# Tuning a minibinder against a heavy-metal-associated domain protein

The starting design was an 82-residue helical minibinder that rested its first and fourth helices against the strands of a heavy-metal-associated domain-containing protein from Pseudomonadota. Nothing was measured at the bench: all structures and effects on binding were predicted by a model.

Target sequence: MERHISDFLVHLDESLPPEDQCKLEDYVRQQPCVVGAGISVDNPHLMVIAYDSACGPAKDILYSIRDEGFRAEAIGF

Starting binder: SSRDFKYAIWFLRAFRKLAESDSEEEKIELLKEMIELTKKIYESGNVEVASSLLRIINGYLEGDNPEELINEIVDIIEELQQ

Structure prediction before any mutation:
């Protein structure tokens, strides 16, 4: 089955310090179907998540972020 | 590790929007963004990755298959995160 690479944005309510940004990016990267996650250098409230949409839906990734304790919203409805 | 993986992920998003856009003005803005992200990787010292991203831009402009180019960008992201 072929990969279908997609992406979405997450808005983080808090501006995390650099150590916590790295921890969140690592945590998200380890979630199922995720290629990678990067918090914007210019806007630390925005994170891009690249994932395989044939593997699983973006909402599962968002919920895993919230389950880890982060106040986060998906953007781009 | 470095910030390069972040720049490559944001490059991927810009590329996907470029490939889906019907607006010449939007395509120009997305190309500028991709070039700026590539410059940041070059300035960090990762000249080979920056060169690969430029080849991907040129491949798109020459009509290469966007899905194959997306897979190349994903490979770069995965390598940068190791």
């Amino acid at each position: 089955m072929e990969r279908h690479i997609s992406d979405f944005l997450v808005h983080l309510d808090e501006s995390l310090p650099p150590e916590d940004q790295c921890k969140l990016e690592d945590y998200v990267r380890q979630q199922p179907c995720v290629v990678g996650a990067g918090i914007s250098v210019d806007n630390p409230h925005l994170m891009v998540i690249a994932y395989d949409s044939a593997c699983g839906p973006a909402k599962d990734i968002l919920y895993s972020i919230r389950d880890e304790g982060f106040r986060a919203e998906a953007i781009g409805f | 590790s470095s910030r390069d993986f972040k720049y490559a992920i944001w490059f991927l998003r810009a590329f996907r929007k470029l490939a889906e856009s019907d607006s010449e003005e939007e395509k120009i803005e997305l190309l500028k963004e991709m070039i700026e992200l590539t410059k940041k990787i070059y300035e960090s010292g990762n000249v080979e990755v920056a060169s690969s991203l430029l080849r991907i831009i040129n491949g798109y402009l020459e009509g290469d298959n966007p899905e194959e180019l997306i897979n190349e960008i994903v490979d770069i992201i995965e390598e940068l995160q190791q």

On binder helix 1, I9 and W10 covered a hydrophobic patch around target V48. Salt bridges flanked it, from binder K6 to target E25 and from binder R13 and R16 to target D7. On helix 4, I70 and V74 leaned on target I5, while Q81 hydrogen-bonded to the backbone of target V35.

Each step mutated the baseline, meaning the best design so far.

## Step 1: I9L, E67K

Per the model, binding moved upward after I9L and E67K, and this variant became the baseline. Leucine covered target G36, A37 and V48, as isoleucine had. E67 had lacked a steady partner, whereas lysine formed a salt bridge with target E2. Better shape fit or charge pairing could have been responsible.

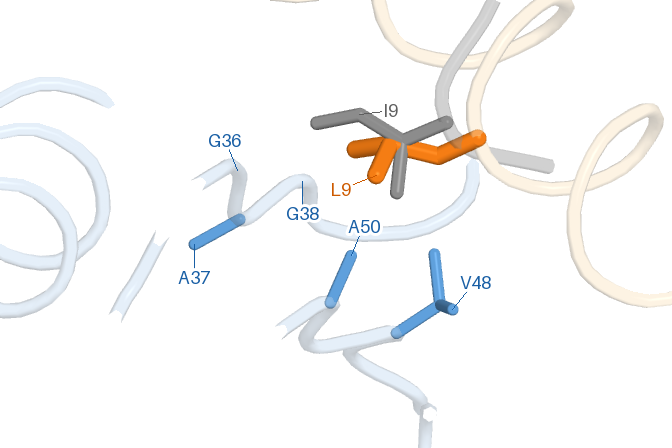
I9L near target G36, A37 and V48, with the old side chain gray, the new one orange and target residues blue. Each close-up shows one of several predicted models, with close polar atoms joined by dashes; the text goes by what most predictions agree on, which may be fewer bonds.

## Step 2: R13E

With R13E in the binder, predicted binding weakened sharply. Arginine had touched target L9 and paired with target D7; the variant could not be placed reliably. Facing that aspartate with another carboxylate probably turned attraction into repulsion.

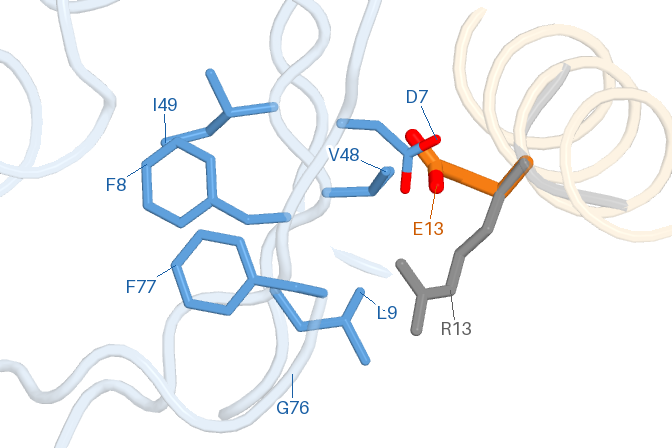
R13E laid onto the earlier pose, near target D7, L9 and V48.

## Step 3: Y7I, L12F, D75F

The Y7I, L12F, D75F variant was computed to bind far less strongly than the baseline. Binder Y7 had rested on target V41, while L12 only grazed target I5 and A50, and D75 grazed target R3. No dependable pose emerged, leaving the cause unresolved.

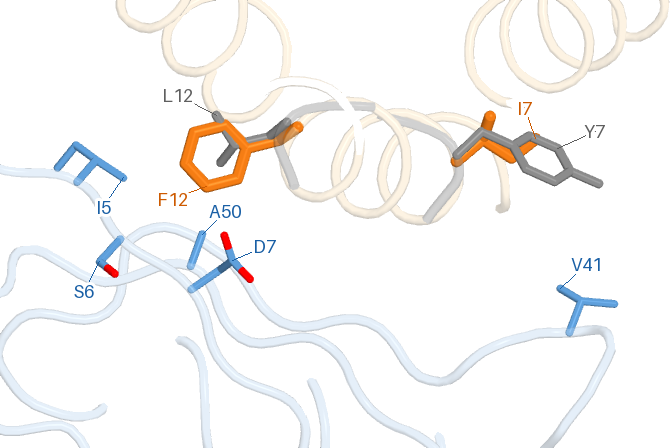
L12F and Y7I with target I5, V41 and A50.

## Step 4: L9H, Q81Y

From what the model said, L9H with Q81Y likely diminished binding greatly. The binder's placement became uncertain. Histidine put a polar ring where leucine had met target V48, and tyrosine removed the amide that bonded to target R29 and the V35 and A37 backbone. Either could have hurt.

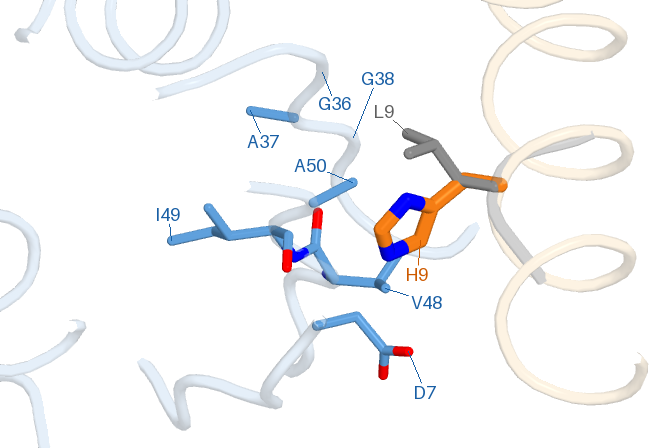
L9H laid onto the earlier pose, near target G36, A37 and V48.

## Step 5: W10Y

According to the prediction, the W10Y variant bound far worse than the baseline. Tyrosine still met target V48 but no longer reached target L9, and binder Y7 slipped off target V41. A hydroxyl may have been unwelcome on this greasy patch.

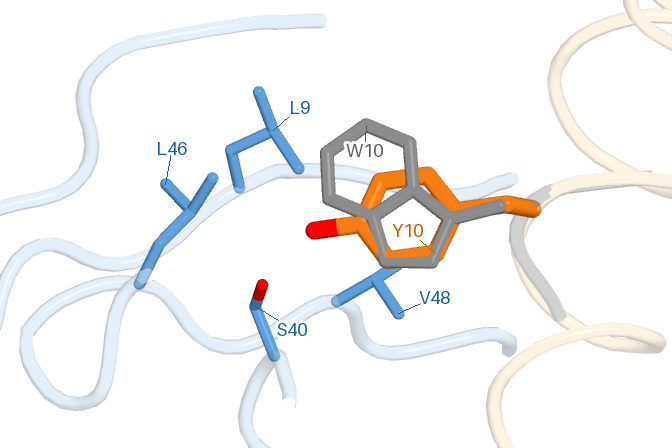
W10Y with target L9, S40, L46 and V48.

## Step 6: Q81W

Modelled binding moved steeply downward after Q81W. Tryptophan still lay against target R29 but lost glutamine's hydrogen bonds to that residue and to the V35 and A37 backbone. An amide can both donate and accept hydrogen bonds, and bulk apparently could not substitute.

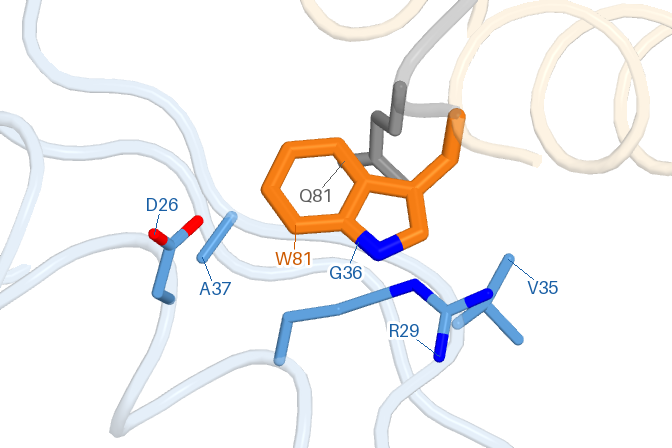
Q81W with target R29, V35 and A37.

## Step 7: F5Y, K6R, L12W

Introducing F5Y, K6R and L12W weakened predicted binding. Y5 bonded to the target A37 backbone, R6 kept the bridge to target E25, and W12 reached target I5, D7 and A50. However, binder I70 and V74 both lost target I5, suggesting that the new packing displaced helix 4.

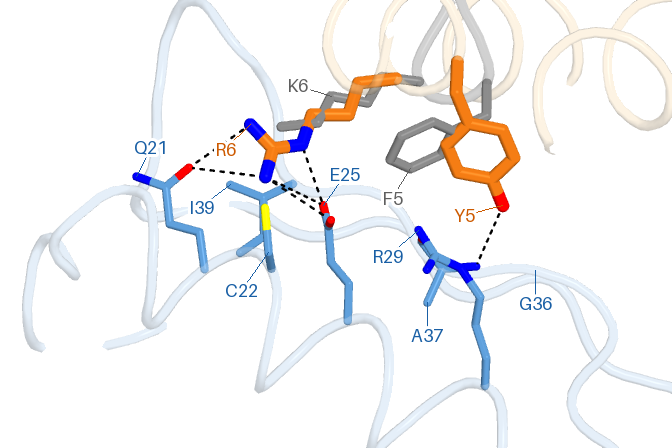
K6R and F5Y with target Q21, E25, R29 and A37.

## Step 8: L9Y, R13K, Q81E

The L9Y, R13K, Q81E variant was expected to bind much less strongly than the baseline. It had no trustworthy pose. Tyrosine may have crowded the surface at target G36, lysine may have paired less well with target D7, and glutamate could not donate hydrogen bonds as glutamine had.

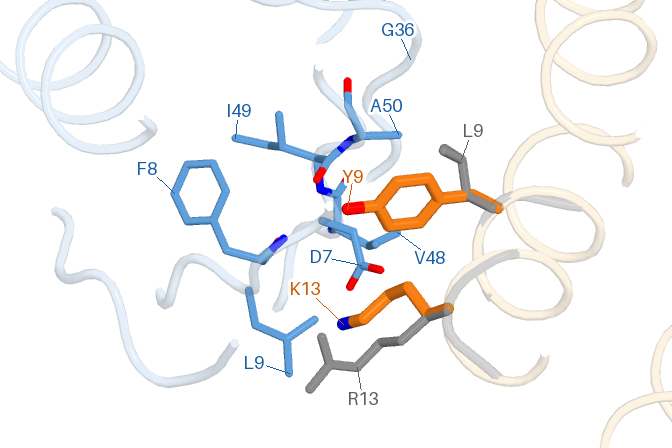
R13K and L9Y laid onto the earlier pose, near target D7, G36 and V48.

## Step 9: W10F

By the model's account, W10F likely enhanced binding, and it was carried forward. Tryptophan had touched target L9 and V48; phenylalanine touched target S40, L46 and V48. Since it differs from tyrosine only by the hydroxyl, a fully nonpolar ring seemed to suit this patch.

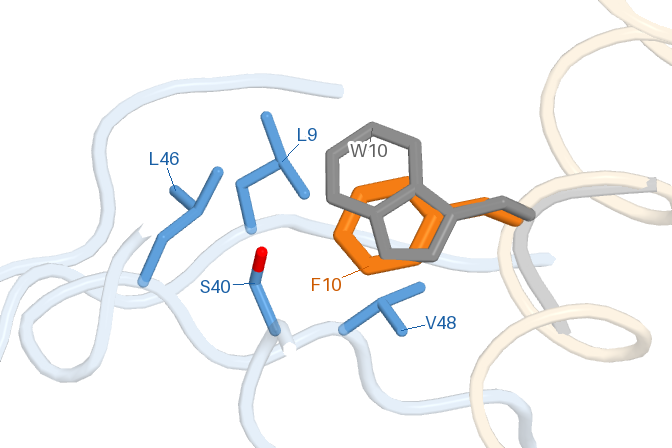
W10F with target L9, S40, L46 and V48.

## Step 10: K6R

The prediction had the K6R variant binding about as well as the baseline, which stayed unchanged. Arginine preserved the bridge to target E25 and the bond to the target I39 backbone. It added packing on target G38 and V41, perhaps offset by losses elsewhere, including binder F10 leaving target L46.

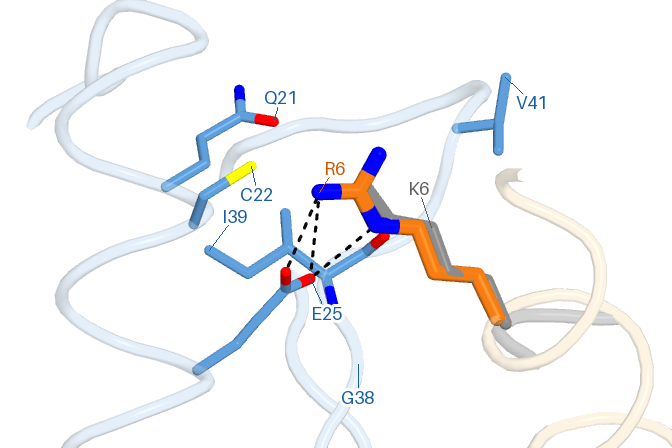
K6R with target E25, G38, I39 and V41.

## Step 11: K6R, R13H, K67Q

Per the model, binding barely moved after K6R, R13H and K67Q, so none was kept. R6 again paired with target E25, while Q67 let go of target E2. Histidine replaced the salt bridge to target D7 with a hydrogen bond, apparently enough in this combination.

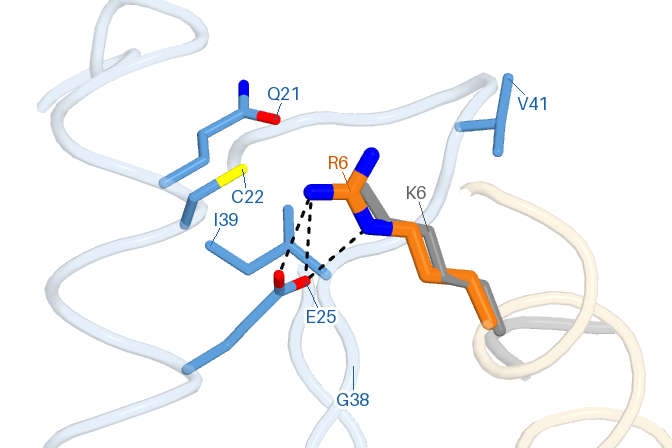
K6R with target Q21, E25 and I39.

## Step 12: K6S, L9I, R13H

With K6S, L9I and R13H introduced, predicted binding weakened drastically. The model found no convincing arrangement. Isoleucine and histidine had each appeared in docked designs, so suspicion fell on serine, too short and uncharged to bridge to target E25, though it was never tested alone.

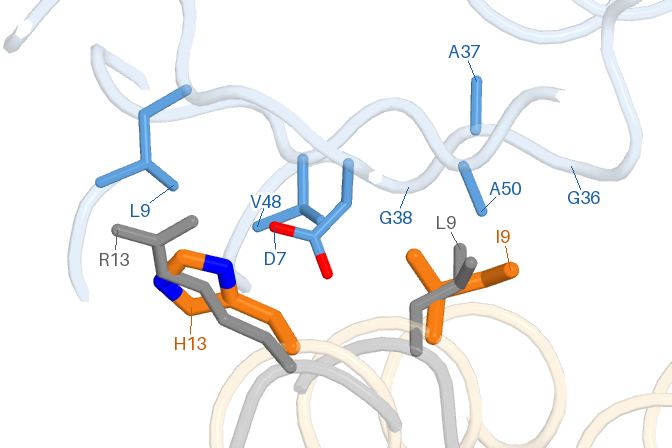
R13H and L9I with target D7, G36 and V48.

## Step 13: K6R, R13H

The K6R, R13H variant was computed to bind about as strongly as the baseline and was set aside. R6 held target E25 and H13 bonded to target D7. Step 11 differed only by K67Q and fared similarly, suggesting that K67's bridge to target E2 contributed little.

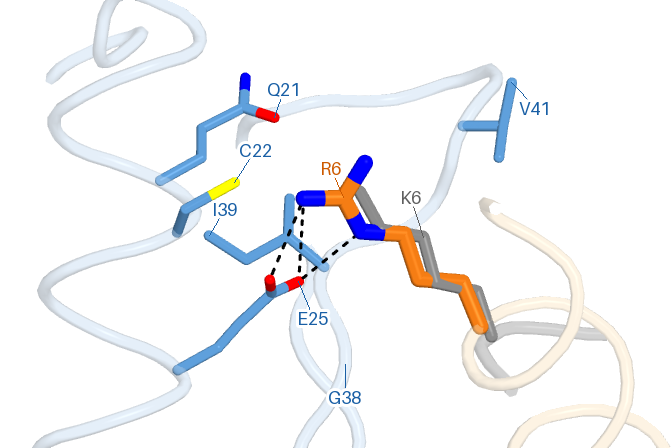
K6R with target E25, G38 and V41.

## Step 14: N71S, E78Q, Q81E

From what the model said, N71S, E78Q and Q81E together likely diminished binding severely. Serine lost asparagine's hydrogen bond to target R3, Q78 remained marginal, and E81 lost the bonds to the target V35 and A37 backbone. Helix 4 seemed to have shed its polar anchors.

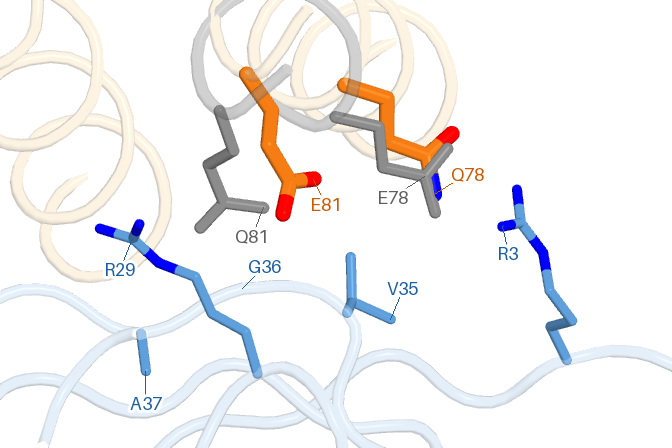
Q81E and E78Q with target R3, R29, V35 and A37.

## Step 15: L12D

According to the prediction, the L12D variant bound far worse than the baseline. Leucine had by now settled against target I5; aspartate gave no reliable pose. Burying a charge there, close to target D7, was plausibly costly.

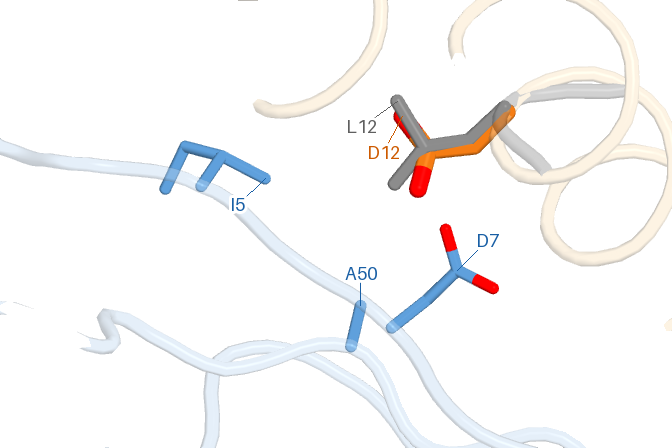
L12D laid onto the earlier pose, near target I5, D7 and A50.

## Step 16: R3N, K6R, N71Y

Modelled binding moved upward after R3N, K6R and N71Y, and all three joined the baseline. N3 still touched target V41, and R6 still paired with target E25. Y71 bonded to the backbone of target R3 and added packing against target I5. That made tyrosine an appealing explanation, but no variant isolated it.

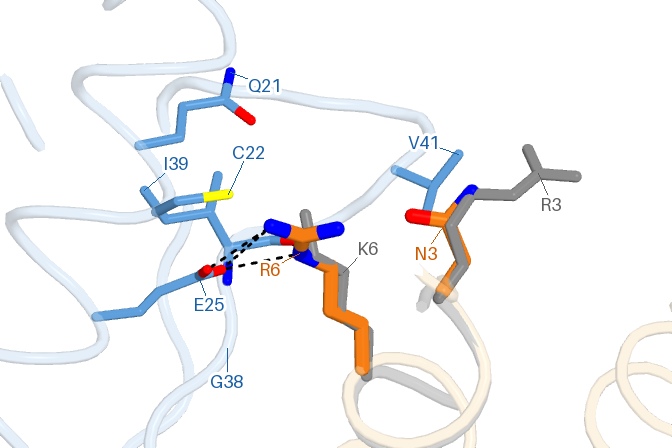
K6R and R3N with target E25, I39 and V41.

## Step 17: F10T

Putting F10T into the binder weakened predicted binding. Phenylalanine had covered target L9, S40 and V48, whereas threonine only brushed V48. It was probably too small to fill the patch.

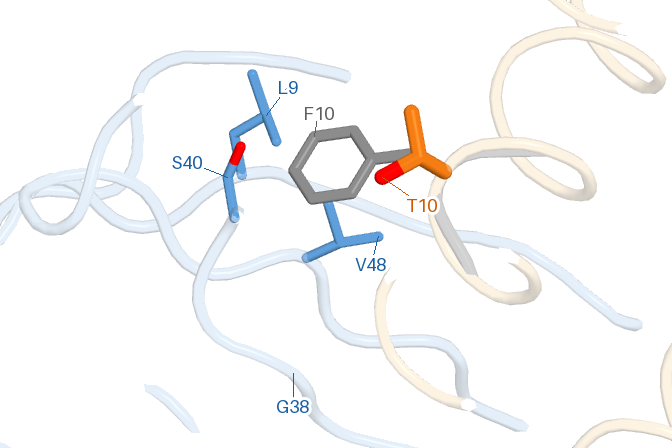
F10T with target L9, S40 and V48.

## Step 18: F5Y

The F5Y variant was expected to bind about as strongly as the baseline and was not adopted. The ring stayed against target E25 and added a hydrogen bond to it, which may merely have replaced bonds to water. With K6R also neutral alone, L12W became the likeliest culprit in step 7, although the baselines differed.

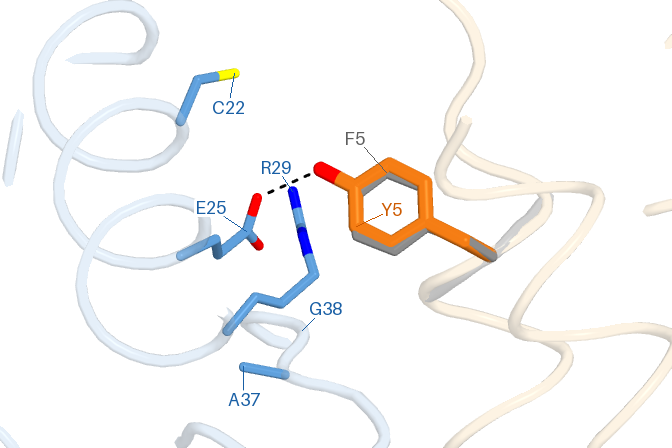
F5Y with target E25, R29 and A37.

## Step 19: L9A, R13P, Q81R

By the model's account, L9A, R13P and Q81R together likely diminished binding greatly. No credible complex formed. Alanine offered less cover for target V48, proline removed a partner for target D7 and could distort helix 1, and arginine might repel target R29.

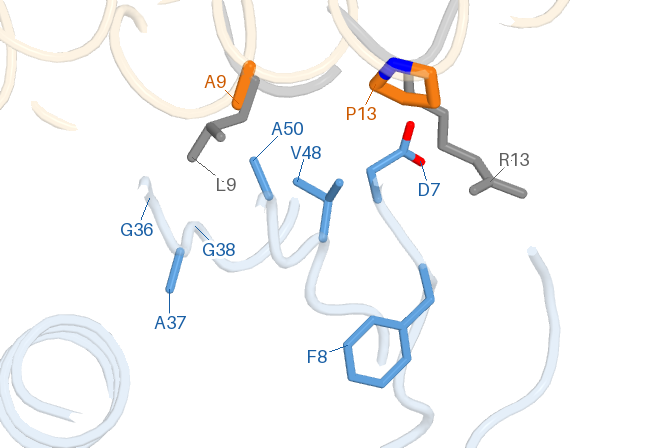
R13P and L9A laid onto the earlier pose, near target D7, G36 and V48.

## What this target wants from a binder

The best design came from step 16. It carried R3N, K6R, I9L, W10F, E67K and N71Y, had a confidently modelled interface, and was predicted to bind far better than the start.

Final binder: SSNDFRYALFFLRAFRKLAESDSEEEKIELLKEMIELTKKIYESGNVEVASSLLRIINGYLEGDNPKELIYEIVDIIEELQQ

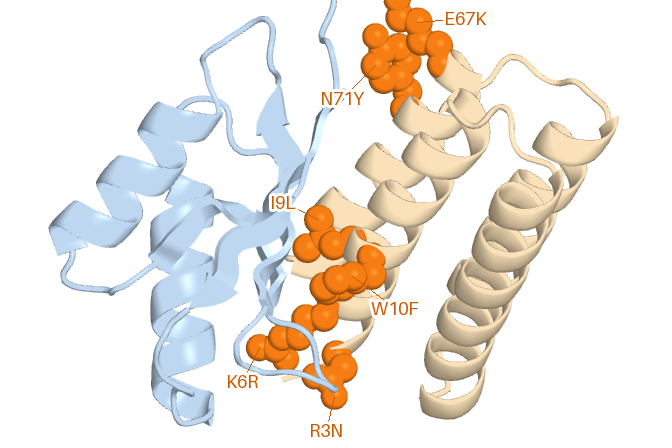
The final complex, with the target pale blue, the binder pale orange and side chains that differ from the start as orange spheres.

On binder helix 1, the predictions favored a nonpolar center over target V48, with leucine at 9 and phenylalanine at 10. Around it they favored partners for the target's acids: lysine or arginine at 6 for target E25, and arginine at 13 for target D7, with histidine tolerated alongside K6R. Binder R16 also paired with target D7 but was never varied.

On helix 4, the favored design gathered I70, Y71 and V74 around target I5 and kept glutamine at 81 to bond with target R29 and the V35 and A37 backbone. Binder positions 5 and 67 looked more forgiving.

The predictions argued against acids at binder positions 12 and 13, tyrosine or threonine at 10, and tryptophan at 81. Bulky rings at 12 and rings or alanine at 9 also fared poorly, though they were tried only alongside other mutations.